# Mutations in an antibody Fv designed against a PRD domain-containing protein

The target was a PRD domain-containing protein.

Target sequence: MNNGAVINDVGEQAAQTERLADKMLQQVFALLSRHDIVPNDVQEQMLTSHVRAMAHRSISGEPLPEVDASLFEEISEDSMMLAREVVAQFGNLPDEEAWLLSVHFEVAKDNL

Starting Fv, with heavy (HC) and light (LC) chains each numbered sequentially: VH: QITLKESGPTLVKPTQTLTLTCTFSGFSGSFRNIAVSWIRQPPGKALEWLASIFTEEPKDYNPSLKSRLTVTKDTSKNQVVLTMTNMDPVDTATYYCARIENLQLRYWGQGTLVTVSS VL: DIQMTQSPSSLSTSVGDRVTITCRASQDVNDDVAWYQQKPGKAPKLLIYDADILESGVASRFSGSGSGTDFTFTISSLQPEDVATYFCQQNNEIPYTFGQGTKLEIK

The predicted pose of the binder on its target:
């Protein structure tokens, strides 16, 4: 009989990640709406998946794989600033997270 | 490990401008991405949130105090600066800086008491 | 502004007793409530966030529950080092607001 005695540390960390991701996604979509950025369905799914991975890394401490900065030279300052703001709301992620996130904002910003 | 320390004047006269600095040390990673709140506590009273800064923009201010507050970040010095204009005796409080991590105020400075008096 | 009303304002009880503190929000704040402990002359310390999640490194005798407008903070077995003032806080909307606090003492 399962009485809720399943290992709470593992379930607690997964629940913490899910709650953080949901709250961060609310903030991300509110931020994008304020700047008139409207992702299409595919872009939204990819952005959602990426933010959930960020939340996982933020909670677990799992390192971000090496990222080549040269791949992001064409990202606009606008998209990079928005990405840095989201990364700052996590408060414990490296600058490279902003580079990766900025691609999602950059591709969506011209949809309107 | 990570430490935050508030610094600035402990006595300010009415109408003067208060400038407080929060200095960070012992952290890893980029200071640009460290999010900070300022909170004050009048003696014997509840805490009052003043402002938050995530990057240089945007900043969130308590609407009741927004016209009097400016918060800025100096990444070269690992500092966040609060400026509050037109100080009044009712602004006497202990002022804290705190680091936001995963939406929560997880690391706090020791606080600095600012007395506003003639 | 969302008003956070704590009850009781003070409480005196014995080591080993169960302590319960309540916090009521003036409007729905979902689960966006945190609980802090503050000892005299010290900064607040985060104990519980998102209404019911225990902060890392915080003793398991502390817990929280609730959603919407009614929130509860519990110490399952009071210890001498738990003498402090306890505050709830909502971070659902600006301005973020705190309760007036509950001063906890040992008889």
């Amino acid at each position: 009989m399962n009485n809720g005695a399943v290992i709470n540390d593992v379930g607690e960390q997964a629940a913490q990640t899910e709650r953080l991701a949901d709250k961060m996604l609310q903030q991300v979509f509110a931020l994008l709406s304020r700047h008139d950025i409207v992702p299409n369905d595919v872009q939204e799914q990819m952005l959602t998946s990426h933010v959930r991975a960020m939340a996982h890394r933020s909670i677990s401490g799992e390192p971000l794989p090496e990222v080549d900065a040269s791949l992001f030279e064409e990202i606009s300052e606008d998209s990079m600033m928005l990405a840095r703001e989201v990364v700052a709301q996590f408060g414990n992620l490296p600058d490279e997270e902003a580079w990766l996130l900025s691609v999602h904002f950059e591709v969506a910003k011209d949809n309107l | 490990q990570i430490t935050l320390k508030e610094s600035g004047p402990t006595l300010v006269k009415p109408t003067q401008t208060l400038t407080l600095t929060c200095t960070f040390s012992g952290f890893s990673g980029s200071f640009r991405n460290i999010a900070v709140s300022w909170i004050r506590q009048p003696p014997g009273k509840a805490l009052e949130w003043l402002a938050s800064i995530f990057t240089e923009e945007p900043k969130d201010y308590n609407p009741s105090l927004k016209s009097r507050l400016t918060v800025t970040k100096d990444t070269s010095k690992n500092q966040v600066v609060l400026t509050m204009t037109n100080m009044d005796p009712v602004d006497t409080a202990t002022y804290y800086c705190a680091r936001i991590e995963n939406l929560q105020l997880r690391y706090w400075g020791q606080g600095t008491l600012v007395t506003v008096s003639s | 502004d969302i008003q956070m009303t704590q009850s009781p304002s003070s409480l005196s009880t014995s080591v080993g007793d169960r302590v319960t503190i309540t916090c009521r929000a003036s409007q729905d704040v979902n689960d966006d409530v945190a609980w802090y402990q503050q000892k005299p002359g010290k900064a607040p310390k985060l104990l519980i966030y998102d209404a019911d999640i225990l902060e890392s490194g915080v003793a398991s005798r502390f817990s929280g529950s609730g959603s919407g407008t009614d929130f509860t903070f519990t110490i399952s077995s009071l210890q001498p080092e738990d003498v402090a003032t306890y505050f709830c806080q909502q971070n659902n909307e600006i301005p973020y607001t705190f309760g007036q606090g509950t001063k906890l003492e040992i008889k």

All structures and binding outcomes here were predicted, not measured.

## 1. HC N102I and LC D50Q

HC N102 contacted target L20 and hydrogen-bonded to target S58 and the F90 backbone, while LC D50 formed a salt bridge with target K23. The predicted effect of these mutations was to reduce binding relative to the starting design. HC I102 lost the S58 bond, and neither LC Q50 nor LC D31 paired with K23. Losing either the hydrogen bond or the charge pairing could explain the decline.

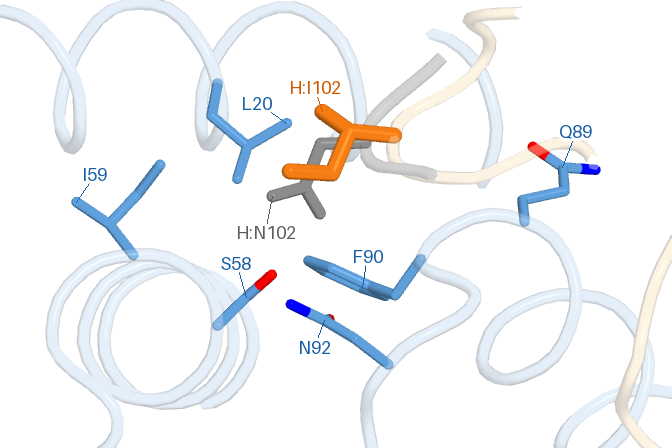
HC N102I near target L20, S58 and F90, with the old side chain gray, the new one orange and target residues blue. These views use one predicted model apiece and draw its polar contacts as dashes; the discussion ignores those that don't recur across predictions.

## 2. LC D32Y and LC D52W

LC D32 and LC D52 formed salt bridges with target K23 and R19, respectively. The aromatic replacements were expected to weaken binding. LC Y32 lay against K23 and LC W52 only grazed R19. LC D31 also lost its K23 bridge, and LC D50 switched to R19. Aromatic contact was apparently a poor substitute for negative charge beside these basic residues.

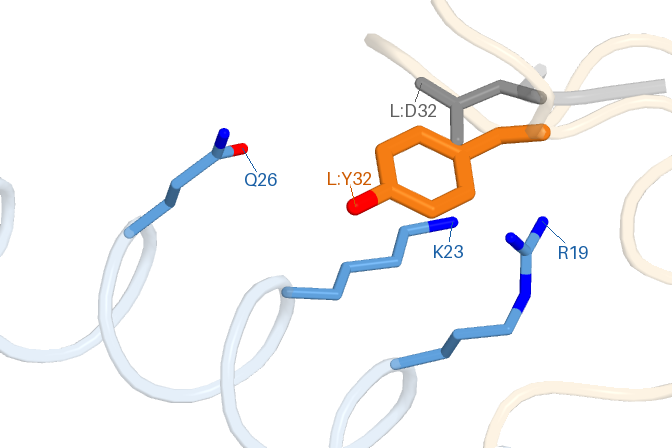
LC D32Y with target R19, K23 and Q26.

## 3. HC E57V and HC R99Q

HC E57 had no stable target contact, and HC R99 hydrogen-bonded to the backbone of target G91. In this binder, the pair boosted predicted binding and was carried forward. HC Q99 kept the G91 bond, HC V57 made no stable contact, and HC N102 gained a backbone hydrogen bond with target Q89. The smaller glutamine may have let CDR-H3 settle better, although neither mutation was tested alone.

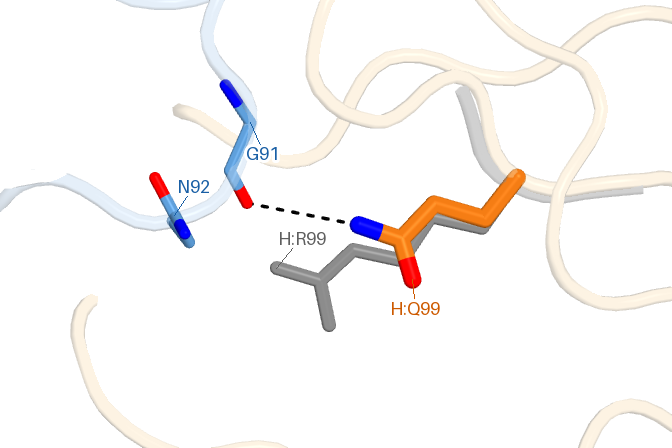
HC R99Q with target G91 and N92.

## 4. HC I100V and LC D50N

HC I100 lightly touched target Q89 and G91, while LC D50 bridged to target K23 and made a backbone hydrogen bond to R19. Applied to the best design so far, the mutations disfavored modelled binding. HC V100 remained peripheral. LC N50 kept the hydrogen bond and K23 contact but lost the salt bridge, suggesting, as in candidate 1, that this charge mattered.

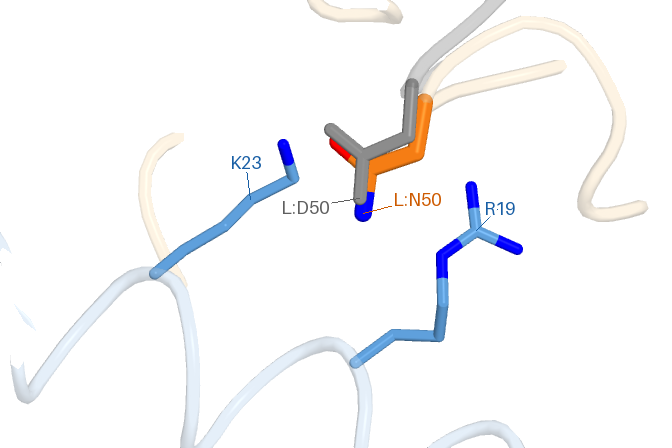
LC D50N with target R19 and K23.

## 5. LC V29T and LC D31N

LC V29 made no lasting target contact, whereas LC D31 formed salt bridges with target R19 and K23. Our model estimated that the mutations diminished binding. Neither new residue engaged the target consistently. Neutralizing the aspartate was the likely cause, though LC V29T could also have affected the loop's shape.

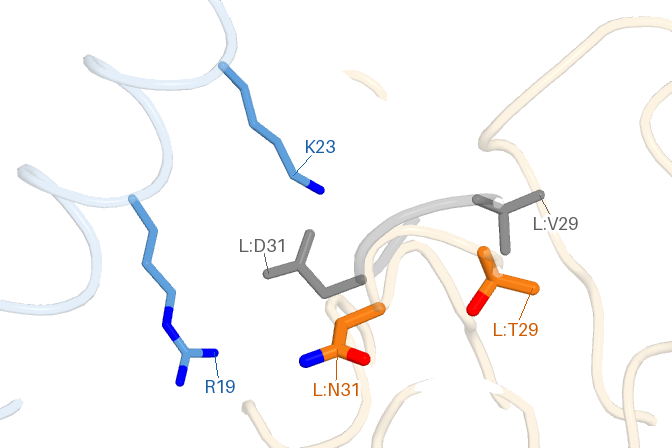
LC D31N and LC V29T with target R19 and K23.

## 6. HC S30R and LC D52N

HC S30 grazed target D95, and LC D52 paired with target R19. The prediction was that this candidate would bind less potently than the best design so far. HC R30 rested against D95, and HC L103 gained a backbone bond with target Q89. However, LC N52 disengaged and LC D50 lost its bridge to target K23, losses that probably outweighed the gains.

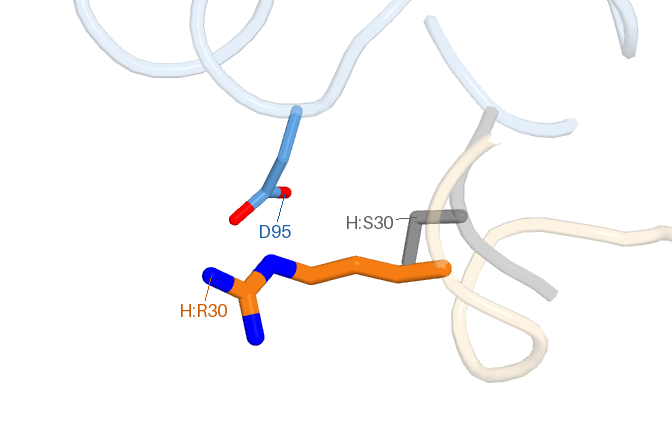
HC S30R with target D95.

## 7. HC T55R and LC D32Q

HC T55 sat against target R84 and E85, and LC D32 bridged to target K23. The computed effect was a large reduction in binding. The candidate could not be placed reliably on the target, so its contacts were unknown. A bulky positive residue beside R84, the loss of an acid beside K23, or both may have been responsible.

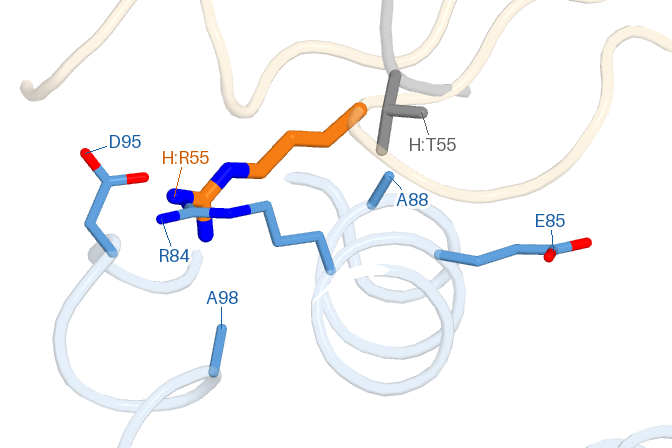
HC T55R overlaid on the earlier design's pose, with target R84, E85 and D95.

## 8. HC N33Y and HC N102L

HC N33 touched target V87 and hydrogen-bonded to D95 and the L93 backbone. HC N102 bonded to target S58 and the Q89 and F90 backbones. The mutations were expected to weaken binding. HC Y33 packed broadly and kept the D95 bond, but not the L93 bond. HC L102 lost the S58 and Q89 bonds, and HC Q99 lost its bond to target G91. Extra packing seemingly failed to compensate.

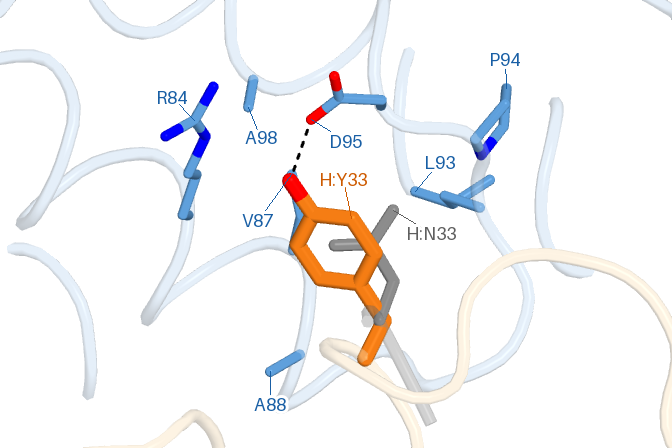
HC N33Y with target R84, V87, A88, L93 and D95.

## 9. HC F54H and LC I53E

HC F54 lay against target Q89, and LC I53 against target R19. In this binder, the mutations boosted predicted binding, and both were kept. HC H54 still touched Q89 and hydrogen-bonded to target E85, while LC E53 added a salt bridge to R19. HC L103 gained a backbone bond with Q89. Each mutation gave a charged target residue a polar partner while preserving packing, so either may have helped.

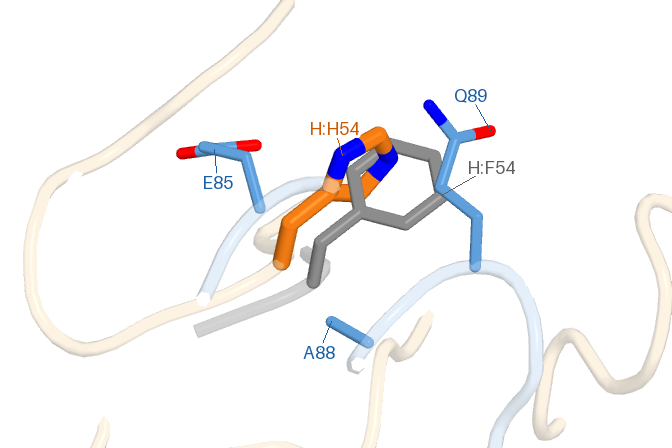
HC F54H with target E85, A88 and Q89.

## 10. HC S30R and HC L103I

HC S30 contacted target D95, and HC L103 nestled among target K23, M24, Q27 and Q89. Applied to the best design so far, the pair strongly disfavored modelled binding. HC I103 kept its backbone bond but stopped packing against Q27 and Q89, and HC R30 only brushed target E96. HC R32 lost its packing against target R84, and HC H54 its E85 bond. Isoleucine's branching may have fitted poorly, though HC S30R also featured in candidate 6's decline.

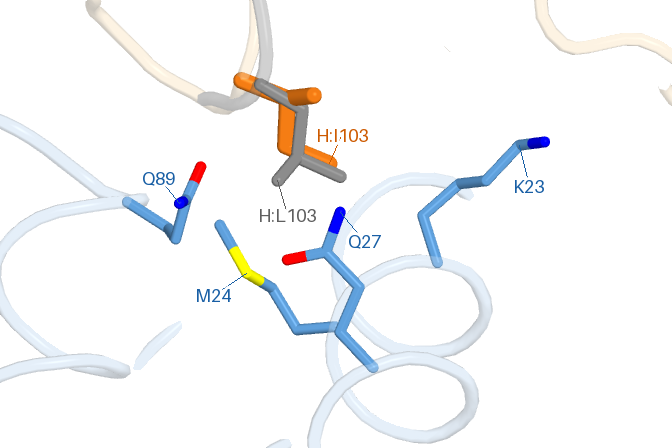
HC L103I with target K23, M24, Q27 and Q89.

## 11. HC I34N and HC I100Q

Both isoleucines grazed target G91, and HC I100 also brushed target A88 and Q89. Our model estimated that the mutations diminished binding. HC N34 stayed marginal, HC Q100 hydrogen-bonded to Q89, and HC H54 exchanged its Q89 packing for a hydrogen bond. These contacts did not clearly explain the result.

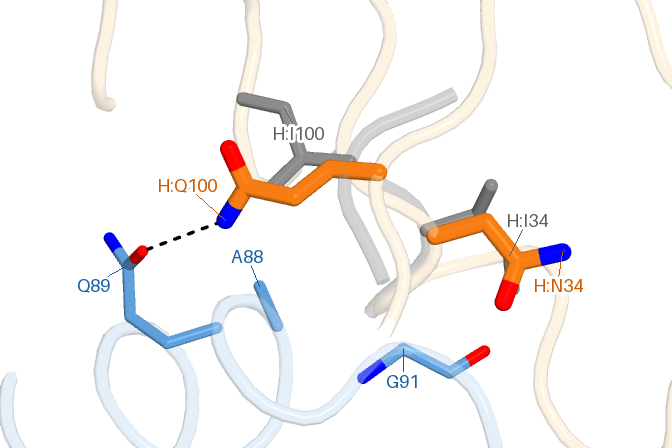
HC I100Q and HC I34N with target A88, Q89 and G91.

## 12. HC V57W and HC N102L

HC V57 just reached target M81, while HC N102 touched target L20 and bonded to S58. This candidate was predicted to bind far less potently than the best design so far. HC W57 packed against M81, and HC L102 kept its backbone bonds but lost the S58 bond. Target R19 also lost its hydrogen bond with LC D50 and its bridge with LC D52. Hydrophobic contact again appeared unable to replace polar interactions.

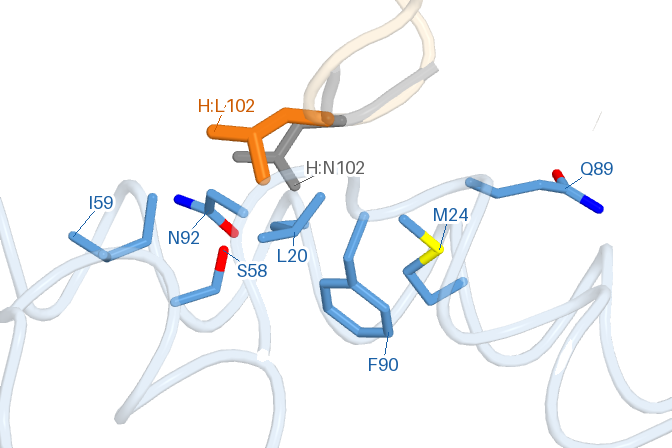
HC N102L with target L20, S58, Q89 and F90.

## 13. HC I34S and HC E101T

HC I34 skimmed target G91, and HC E101 rested against target N92. The predicted effect was to improve binding, and both mutations were carried forward. HC S34 had no stable contact, HC T101 still touched N92, and HC K59 reached target E85. HC H54 lost its packing against target Q89, while LC D31 and LC D50 lost their bonds to R19. The contacts offered no clear reason for the gain.

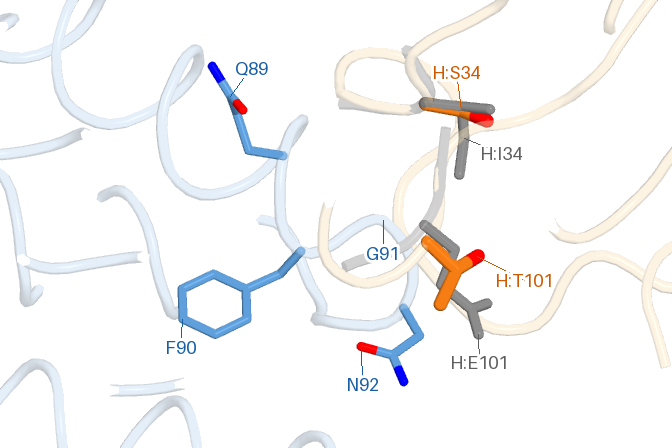
HC E101T and HC I34S with target G91 and N92.

## 14. HC T101L and HC N102H

HC T101 touched target N92, and HC N102 bonded to target S58, Q89 and F90. The mutations were expected to leave binding about as it was, and were not kept. HC L101 still touched N92. HC H102 retained the S58 and F90 bonds, lost the Q89 bond and reached target I59. The pose shifted, trading some CDR-H1 contacts for others. Histidine may have been tolerated because, unlike leucine or isoleucine, it could bond to S58.

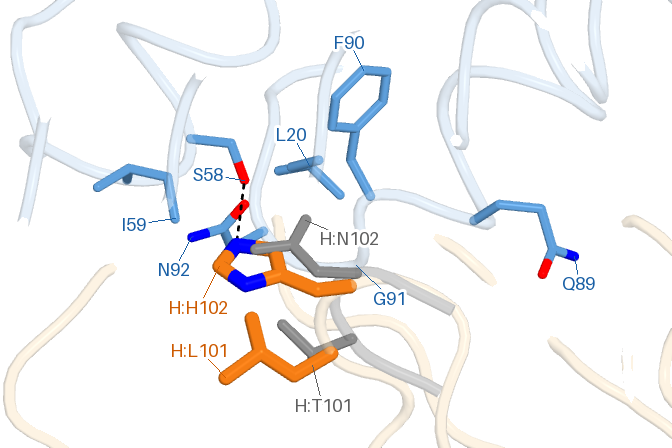
HC N102H and HC T101L with target L20, S58, I59 and N92.

## 15. HC S34I and HC T101L

HC S34 lacked a stable target contact, and HC T101 touched target N92. In this binder, the pair reduced predicted binding. HC I34 grazed target G91, and HC L101 contacted G91 and N92. HC S30 lost packing against target D95, as did HC N33 against R84 and A88, suggesting that the larger side chains together displaced CDR-H1.

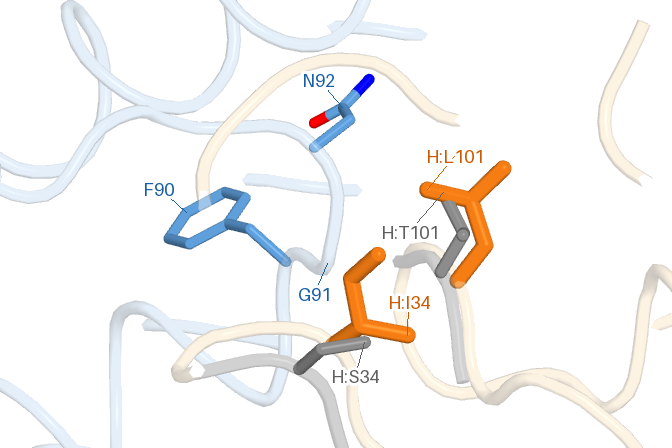
HC T101L and HC S34I with target F90, G91 and N92.

## Final design and target preferences

Candidate 13 was the best overall, carrying HC I34S, F54H, E57V, R99Q and E101T, plus LC I53E. Its interface was modelled with confidence, and its predicted binding was far better than the starting design's.

Final sequence: VH: QITLKESGPTLVKPTQTLTLTCTFSGFSGSFRNSAVSWIRQPPGKALEWLASIHTEVPKDYNPSLKSRLTVTKDTSKNQVVLTMTNMDPVDTATYYCAQITNLQLRYWGQGTLVTVSS VL: DIQMTQSPSSLSTSVGDRVTITCRASQDVNDDVAWYQQKPGKAPKLLIYDADELESGVASRFSGSGSGTDFTFTISSLQPEDVATYFCQQNNEIPYTFGQGTKLEIK

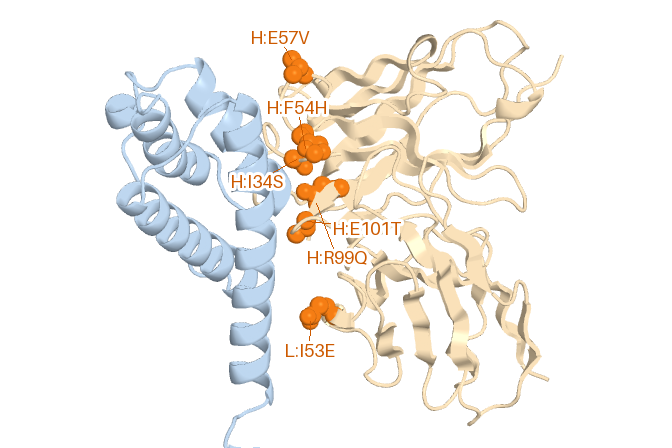
The final complex, with the target pale blue, the binder pale orange and side chains changed from the start as orange spheres.

Because mutations came in pairs, preferences at single positions remained inferences. Facing target R19 and K23, the predictions favored acids at LC 31, 32, 50 and 53. Every candidate that removed a light-chain acid fared worse, including at LC 52, although its salt bridge was not among the final contacts.

In CDR-H3, the predictions favored glutamine at HC 99, threonine at HC 101, a hydrogen-bonding partner for target S58 at HC 102 (asparagine, or possibly histidine), and leucine at HC 103 against target K23, M24, Q27 and Q89. Elsewhere, HC N33 and HC H54 supplied polar partners for target D95 and E85, and small residues were preferred at HC 30, 34 and 55.

The predictions argued against arginine at HC 30 or 55, aliphatic side chains at HC 102, and trading salt bridges or hydrogen bonds for hydrophobic bulk.